The starting design was a 121-residue nanobody set against a LuxR C-terminal-related transcriptional regulator from Solirubrobacterales. Its CDR3 ran along a short target strand, while framework, CDR1 and CDR2 residues met the neighbouring helices and loops. All structures and binding changes here came from computation rather than experiment.

Target: MLPVRLAAARKAARLDRATPNHDELSERELTVLRHLRGGLSEREIAAELYLSFNTVHSHVKSIYRKLGVSSRAAAVERARDFT

Starting nanobody: QVQLVESGGGLVQAGGSLRLSCAASGFTSDNYSMAWYRQAPGKEREWVAAINISSGSTRYADSVKGRFTISRDNAKNTVYLQMNSLKPEDTAVYYCNVLELLPSGSLRSYWGQGTQVTVSA

Predicted structure:
């Protein structure tokens, strides 16, 4: 009884702090992910989107972190219904 | 606000089975996908299986194909992971993950707290 009440109270208090309980991929990040699915290299994506390589690489790292993956194949697979 | 609650973890001998559950609530759209991930101590979190909630389409990591089955119960908004023929290398904390496509076009990623699975030799 008591441990369950404490756990519920902690979860409720955490949610009341107005702290996001999610990560969000922006429309730009989704655009980059669609190009990853298409098989383009990061340099090719940069050329296609008129971005620097460093900007695209930063987007790719951010996408991987937000999806909880460490490879292109895993990222594409996880989000394939939305790309 | 979206809530994910995992359950069903525990200790099992190699060759045994467990069934994990992920109960989800609080979505503002019906356009979302649910998945299981796992993380062993000292390792990167890895994708295990996913199900598209609308189509029912399923996908599996190669390491679990033929042994694990992801399924859902739409009436309870719950996703299951049936894990058969368990091996010591399946030992990990298993996490439920949801991707929700918002009307704005943004994709949100939500994580549960995880449930421990331990497979003894």
């Amino acid at each position: 009884m008591l441990p369950v009440r404490l756990a519920a109270a902690r979860k409720a208090a955490r949610l009341d702090r107005a702290t996001p309980n999610h990560d969000e991929l922006s429309e730009r990040e989704l655009t980059v992910l669609r190009h990853l699915r298409g098989g383009l290299s990061e340099r090719e994506i940069a050329a296609e989107l008129y971005l620097s390589f460093n900007t695209v690489h930063s987007h790719v790292k951010s996408i991987y972190r937000k999806l909880g993956v460490s490879s292109r194949a895993a990222a594409v697979e996880r989000a394939r219904d939305f790309t | 606000q979206v809530q994910l609650v995992e359950s069903g973890g525990g200790l099992v001998q190699a060759g045994g089975s467990l069934r994990l559950s992920c109960a989800a609530s609080g979505f503002t759209s019906d356009n979302y996908s649910m998945a299981w991930y796992r993380q062993a101590p000292g390792k990167e979190r890895e994708w295990v299986a996913a199900i598209n909630i609308s189509s029912g389409s399923t996908r599996y990591a190669d390491s679990v194909k033929g042994r694990f089955t992801i399924s859902r119960d739409n009436a309870k908004n719950t996703v299951y992971l049936q894990m058969n023929s368990l091996k010591p290398e399946d030992t990990a904390v298993y996490y439920c993950n949801v991707l929700e496509l918002l009307p704005s076009g943004s994709l949100r990623s939500y994580w549960g707290q995880g449930t421990q699975v331990t497979v003894s030799a």

Numbering is sequential along each chain, and every swap was made in the binder. The binder's Leu107 and Ser109 paired backbone to backbone with the target's Leu25 and Asp23. Its Ser33, Ala35, Tyr37, Asn97 and Leu99 surrounded the target's Arg78.

The first trial was Arg108→Ala in CDR3, and predicted binding got better. Arginine had hydrogen-bonded to the target's His22 and formed a salt bridge with Glu24, whereas alanine only grazed them. The binder's Leu102 now rested against Glu24, and its Ser106 lost a hydrogen bond there. These contacts do not readily explain the gain, though exposed salt bridges are often worth little. This variant became the current lead.

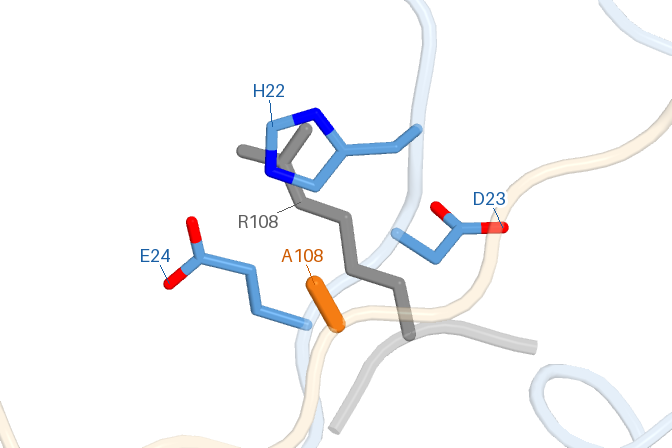
Arg108→Ala beside the target's His22, Asp23 and Glu24, with the old side chain gray, the new one orange and target residues blue. The close-ups each come from a single predicted structure, whose polar contacts are dashed; only those that persist from model to model count as bonds in the text.

Ser33→Glu, in CDR1, was expected to come out behind the current lead. Serine had hydrogen-bonded to the target's Arg78 and touched Phe82. Glutamate made a salt bridge with Arg78 but also brought its negative charge near the target's Asp81, and that repulsion probably outweighed the benefit.

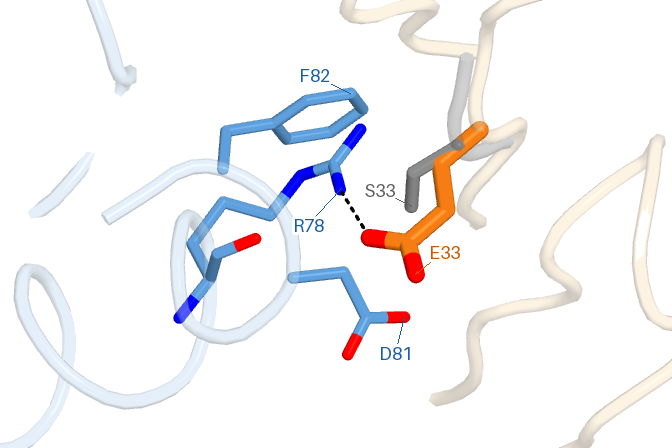
Ser33→Glu with the target's Arg78, Asp81 and Phe82.

The Leu99→Asp variant was predicted to bind far worse. This CDR3 leucine had nestled among the target's Leu67, Arg78, Ala79 and Phe82. With aspartate, no reliable bound arrangement emerged, so there were no new contacts to read. A charge was presumably a poor replacement in so greasy a patch.

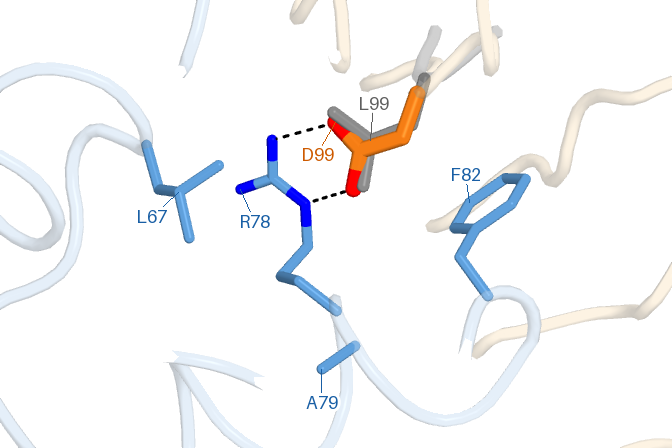
Leu99→Asp with the target's Leu67, Arg78, Ala79 and Phe82.

Leu99→Pro sharply reduced predicted binding and also left the placement uncertain. Proline is nonpolar, but it lacks leucine's reach and constrains the backbone. Both swaps suggested that this patch needed a hydrophobic side chain long enough to fill it.

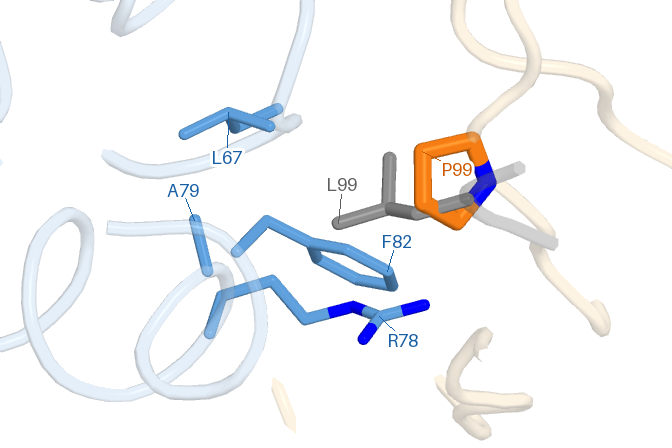
Leu99→Pro, laid onto the earlier design's pose, with the target's Leu67, Arg78, Ala79 and Phe82.

For Ser109→Val in CDR3, the computed verdict was an improved binder. Valine gave up serine's hydrogen bond to the backbone of the target's Lys66, but kept the backbone pairing with Asp23 and packed against that residue. Elsewhere, the binder's Trp111 paired with the target's Asn21 backbone, Tyr37 settled against Leu67, and Ser106 regained its bond to Glu24. Compact, beta-branched valine favors extended backbones, which may have steadied the strand pairing. The swap joined the current lead.

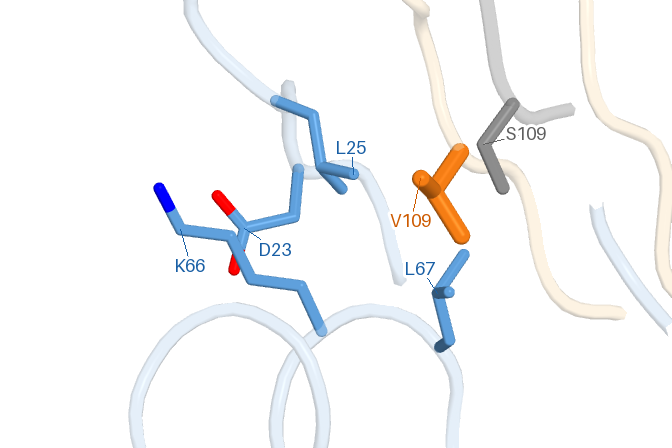
Ser109→Val with the target's Asp23, Leu25, Lys66 and Leu67.

When it came to Ser106→Arg, also in CDR3, predicted binding stayed about where it was. A hydrogen bond to the target's Glu24 became a salt bridge, and contact with Ser26 remained. One polar interaction seemed about as good as another here, so serine stayed.

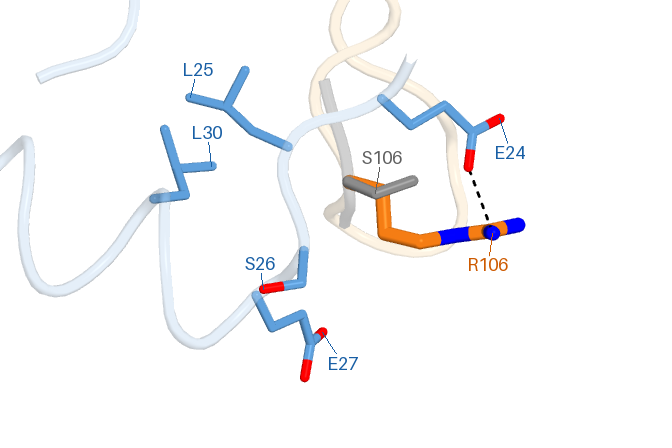
Ser106→Arg near the target's Glu24, Leu25, Ser26, Glu27 and Leu30.

Next door, Gly105→Ile was expected to finish level with the current lead. Glycine had only brushed the target's Glu27 and Leu30, and isoleucine did no more. The added bulk apparently found nothing to grip, and it was not kept.

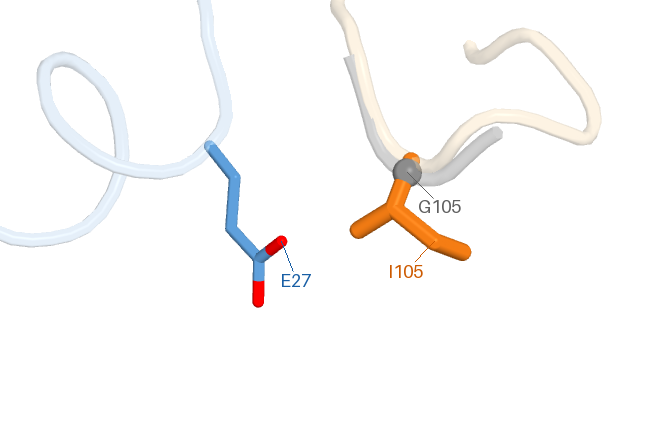
Gly105→Ile near the target's Glu27.

The variant combining Asn52→Gly in CDR2 with Leu101→Lys in CDR3 was predicted to bind better. Glycine lost asparagine's hydrogen bond to the target's Asp81. Lysine kept leucine's contact with Phe82, although its charge lay near the target's Arg34. The binder shifted, its Arg59 traded a salt bridge with Glu77 for one with Asp81, and its Trp111 lost the pairing with Asn21. The new seating may have mattered more than either local change, and neither swap could be credited alone. Both entered the current lead.

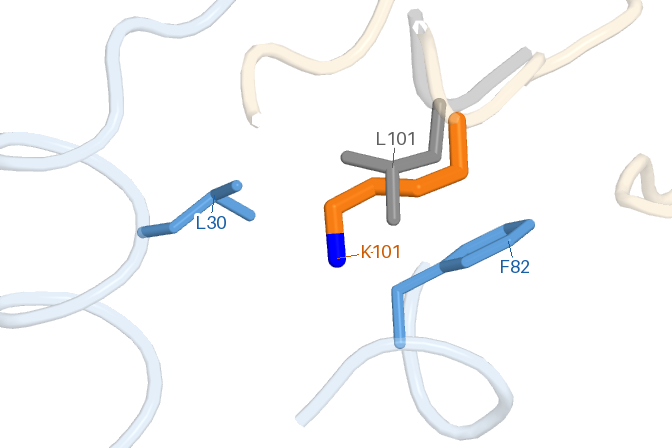
Leu101→Lys, with the old binder laid onto the new pose, beside the target's Leu30 and Phe82.

Together, Asp30→Ser in CDR1 and Ser54→Arg in CDR2 did not appreciably alter predicted binding. Neither position held a steady contact with the target before or after, which probably explains why the changes in charge mattered so little. Neither was carried forward.

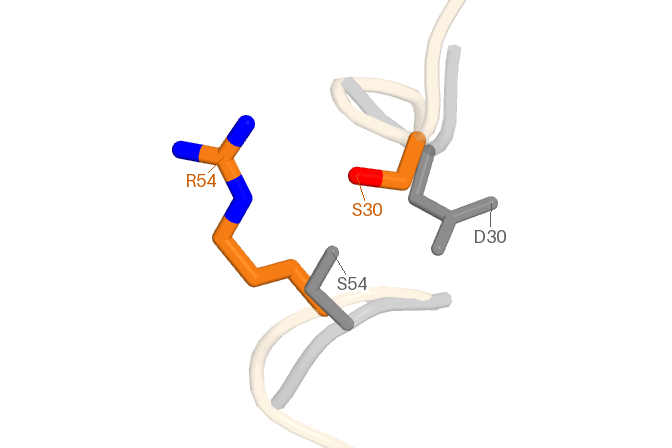
Asp30→Ser and Ser54→Arg, with the old binder laid onto the new pose and no target residue close enough to draw.

Gly52→Ser was judged a roughly equivalent binder in the prediction. Serine restored a hydrogen bond to the target's Asp81, which glycine had hardly reached, and the binder's Arg59 recovered its salt bridge with Glu77. Evidently a bond from position 52 was dispensable, and glycine stayed.

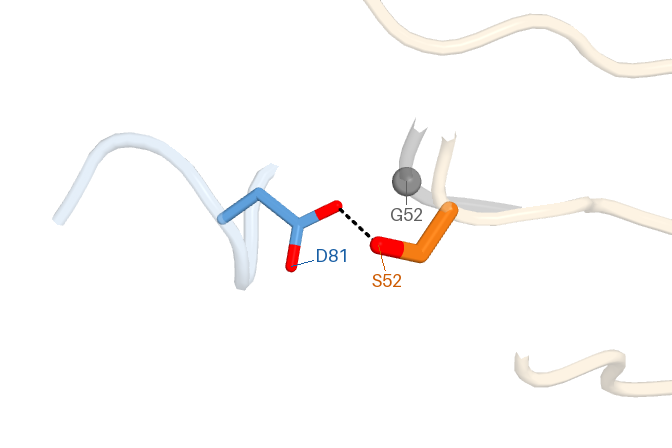
Gly52→Ser beside the target's Asp81.

With Ser106→Arg and Val109→Tyr made together, predicted binding got worse. Arginine again formed a salt bridge with the target's Glu24, and it also bonded to the Leu25 backbone. Tyrosine kept valine's pairing with Asp23 and spread onto Thr19, His22 and Lys66. Since Arg106 alone had been neutral in an earlier lead, the bulky tyrosine was the likelier cause, though it was never tried separately. More contact did not mean a better fit.

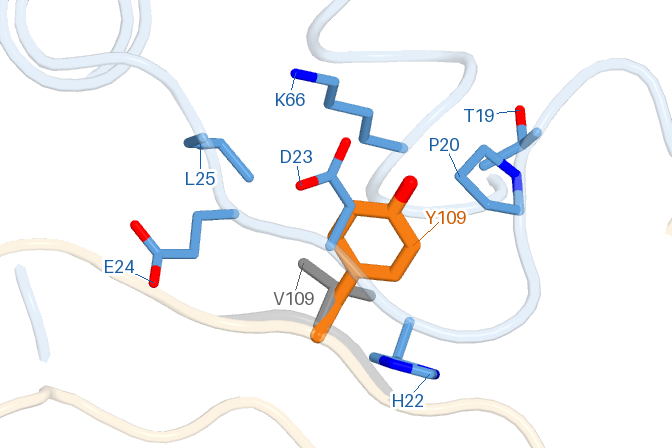
Val109→Tyr, with the old binder laid onto the new pose, among target residues including Thr19, His22, Asp23 and Lys66.

Asn97→Tyr in CDR3 was expected to fall far behind the current lead. Asparagine had hydrogen-bonded to the target's Arg78, whereas tyrosine leaned on Leu67 instead. The binder moved, and its Ser33 and Ala35 lost their hold on Arg78 too. New bonds from its Tyr37 to Arg78 and Ile53 to Asp81 did not compensate. The ring was probably too large for the space beside the arginine.

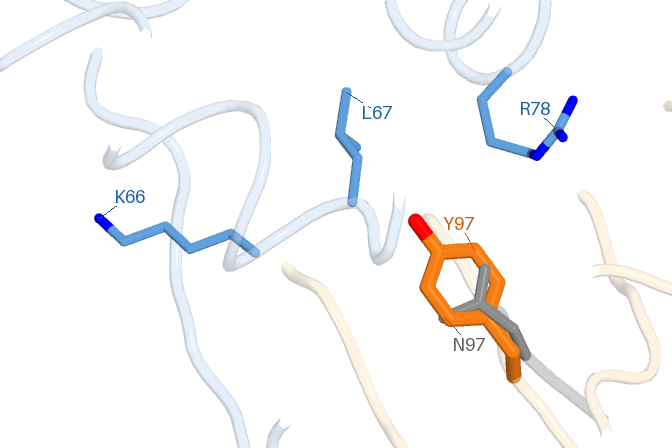
Asn97→Tyr with the target's Lys66, Leu67 and Arg78.

The variant carrying Ala35→Tyr in CDR1 and Leu99→Gln was predicted to bind far worse. Alanine had sat against the target's Arg78, while tyrosine reached to Asp81 for a hydrogen bond. Glutamine still touched Arg78 and Phe82 but lost leucine's contacts with Leu67 and Ala79. The pose changed, and the binder's Ser33 stopped bonding to Arg78. Crowding at 35 and polarity at 99 were both plausible causes.

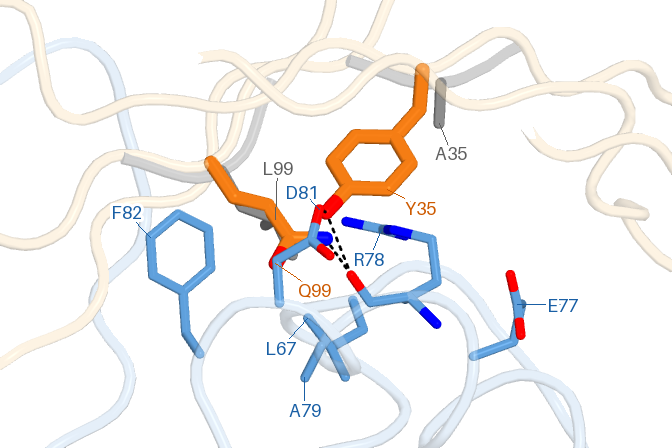
Leu99→Gln and Ala35→Tyr among the target's Leu67, Glu77, Arg78, Ala79, Asp81 and Phe82.

Ala35→Glu with Tyr110→Leu in CDR3 greatly reduced predicted binding. Glutamate added a salt bridge to the target's Arg78, and leucine touched His22 as tyrosine had. The binder shifted, however, pulling its Tyr37 away from the target's Leu67 and costing Ser33 its backbone bond to Arg78. A larger residue at 35 may again have disturbed the fit, but Leu110 could have contributed.

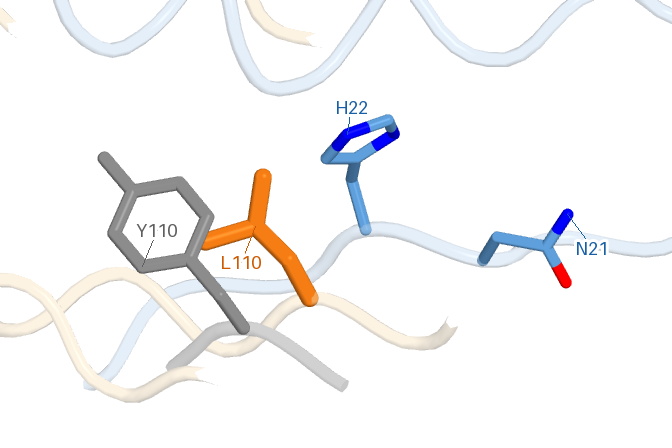
Tyr110→Leu with the target's Asn21 and His22.

For Ser33→Asn, the computed verdict was essentially a tie. Asparagine kept a hydrogen bond to the target's Arg78 and the contact with Phe82, and it added a bond to Asp81, though serine's backbone bond to Arg78 was lost. Unlike glutamate, a neutral polar group could apparently sit comfortably between those opposite charges. Serine was retained.

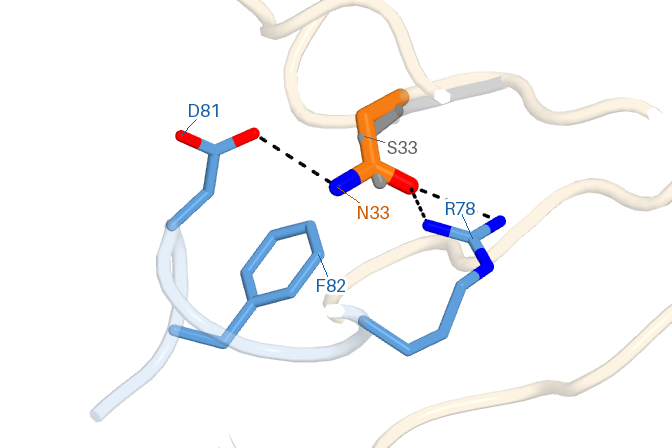
Ser33→Asn with the target's Arg78, Asp81 and Phe82.

As for Asn97→His, predicted binding got worse. Histidine preserved hydrogen bonding to the target's Arg78 and added packing against it and Leu67, so the contacts alone did not explain the loss. Taken with tyrosine's larger setback, the result suggested that rings fitted here less well than asparagine.

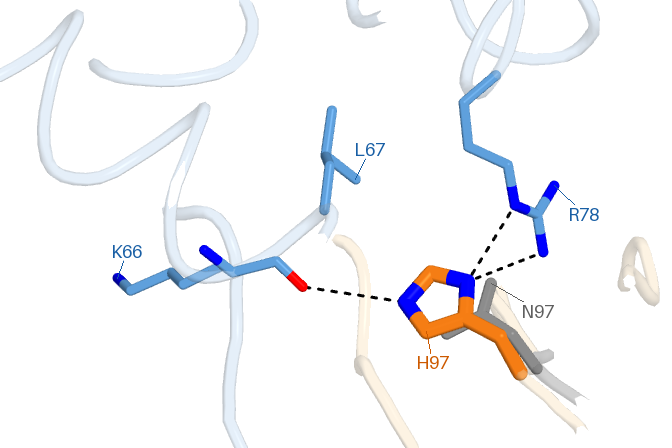
Asn97→His with the target's Lys66, Leu67 and Arg78.

The best design overall carried Asn52→Gly, Leu101→Lys, Arg108→Ala and Ser109→Val. It was predicted to bind far better than the start, with a confidently modelled interface.

Final nanobody: QVQLVESGGGLVQAGGSLRLSCAASGFTSDNYSMAWYRQAPGKEREWVAAIGISSGSTRYADSVKGRFTISRDNAKNTVYLQMNSLKPEDTAVYYCNVLEKLPSGSLAVYWGQGTQVTVSA

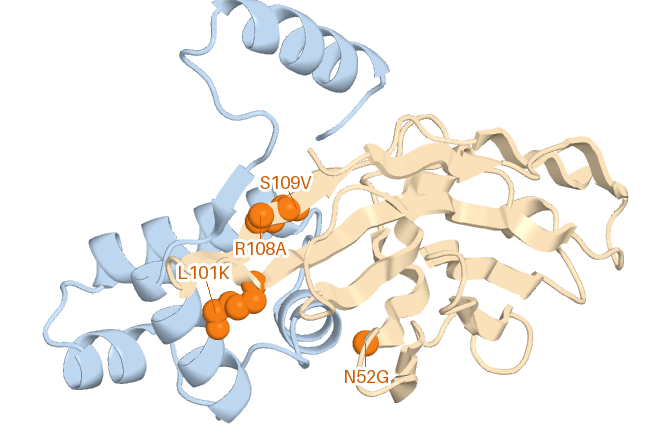
The final complex, with the target pale blue, the binder pale orange and side chains that differ from the start shown as orange spheres.

For this target, the predictions favor a close fit around its Arg78 and the adjoining patch of Leu67, Ala79 and Phe82. On the binder, that means leucine at 99, asparagine at 97 and a small, neutral hydrogen-bonding residue at 33. Alanine at 35 also looks safest, although it was only replaced alongside other swaps. The binder's Tyr37, Trp47 and Arg59 supported this region throughout much of the series but were never varied.

Along the target's Asp23 to Leu25 strand, the predictions favor backbone pairing through the binder's Leu107 and a compact valine at 109, with alanine preferred to arginine at 108. Gly52 and Lys101 were favored as a pair, while positions 30, 54, 105 and 106 tolerated the swaps tried. The choices to avoid are charge or proline at 99, rings at 97, an acid at 33 and probably bulk at 35 or 109. Added salt bridges to the target's Arg78 or Glu24 brought no predicted gain.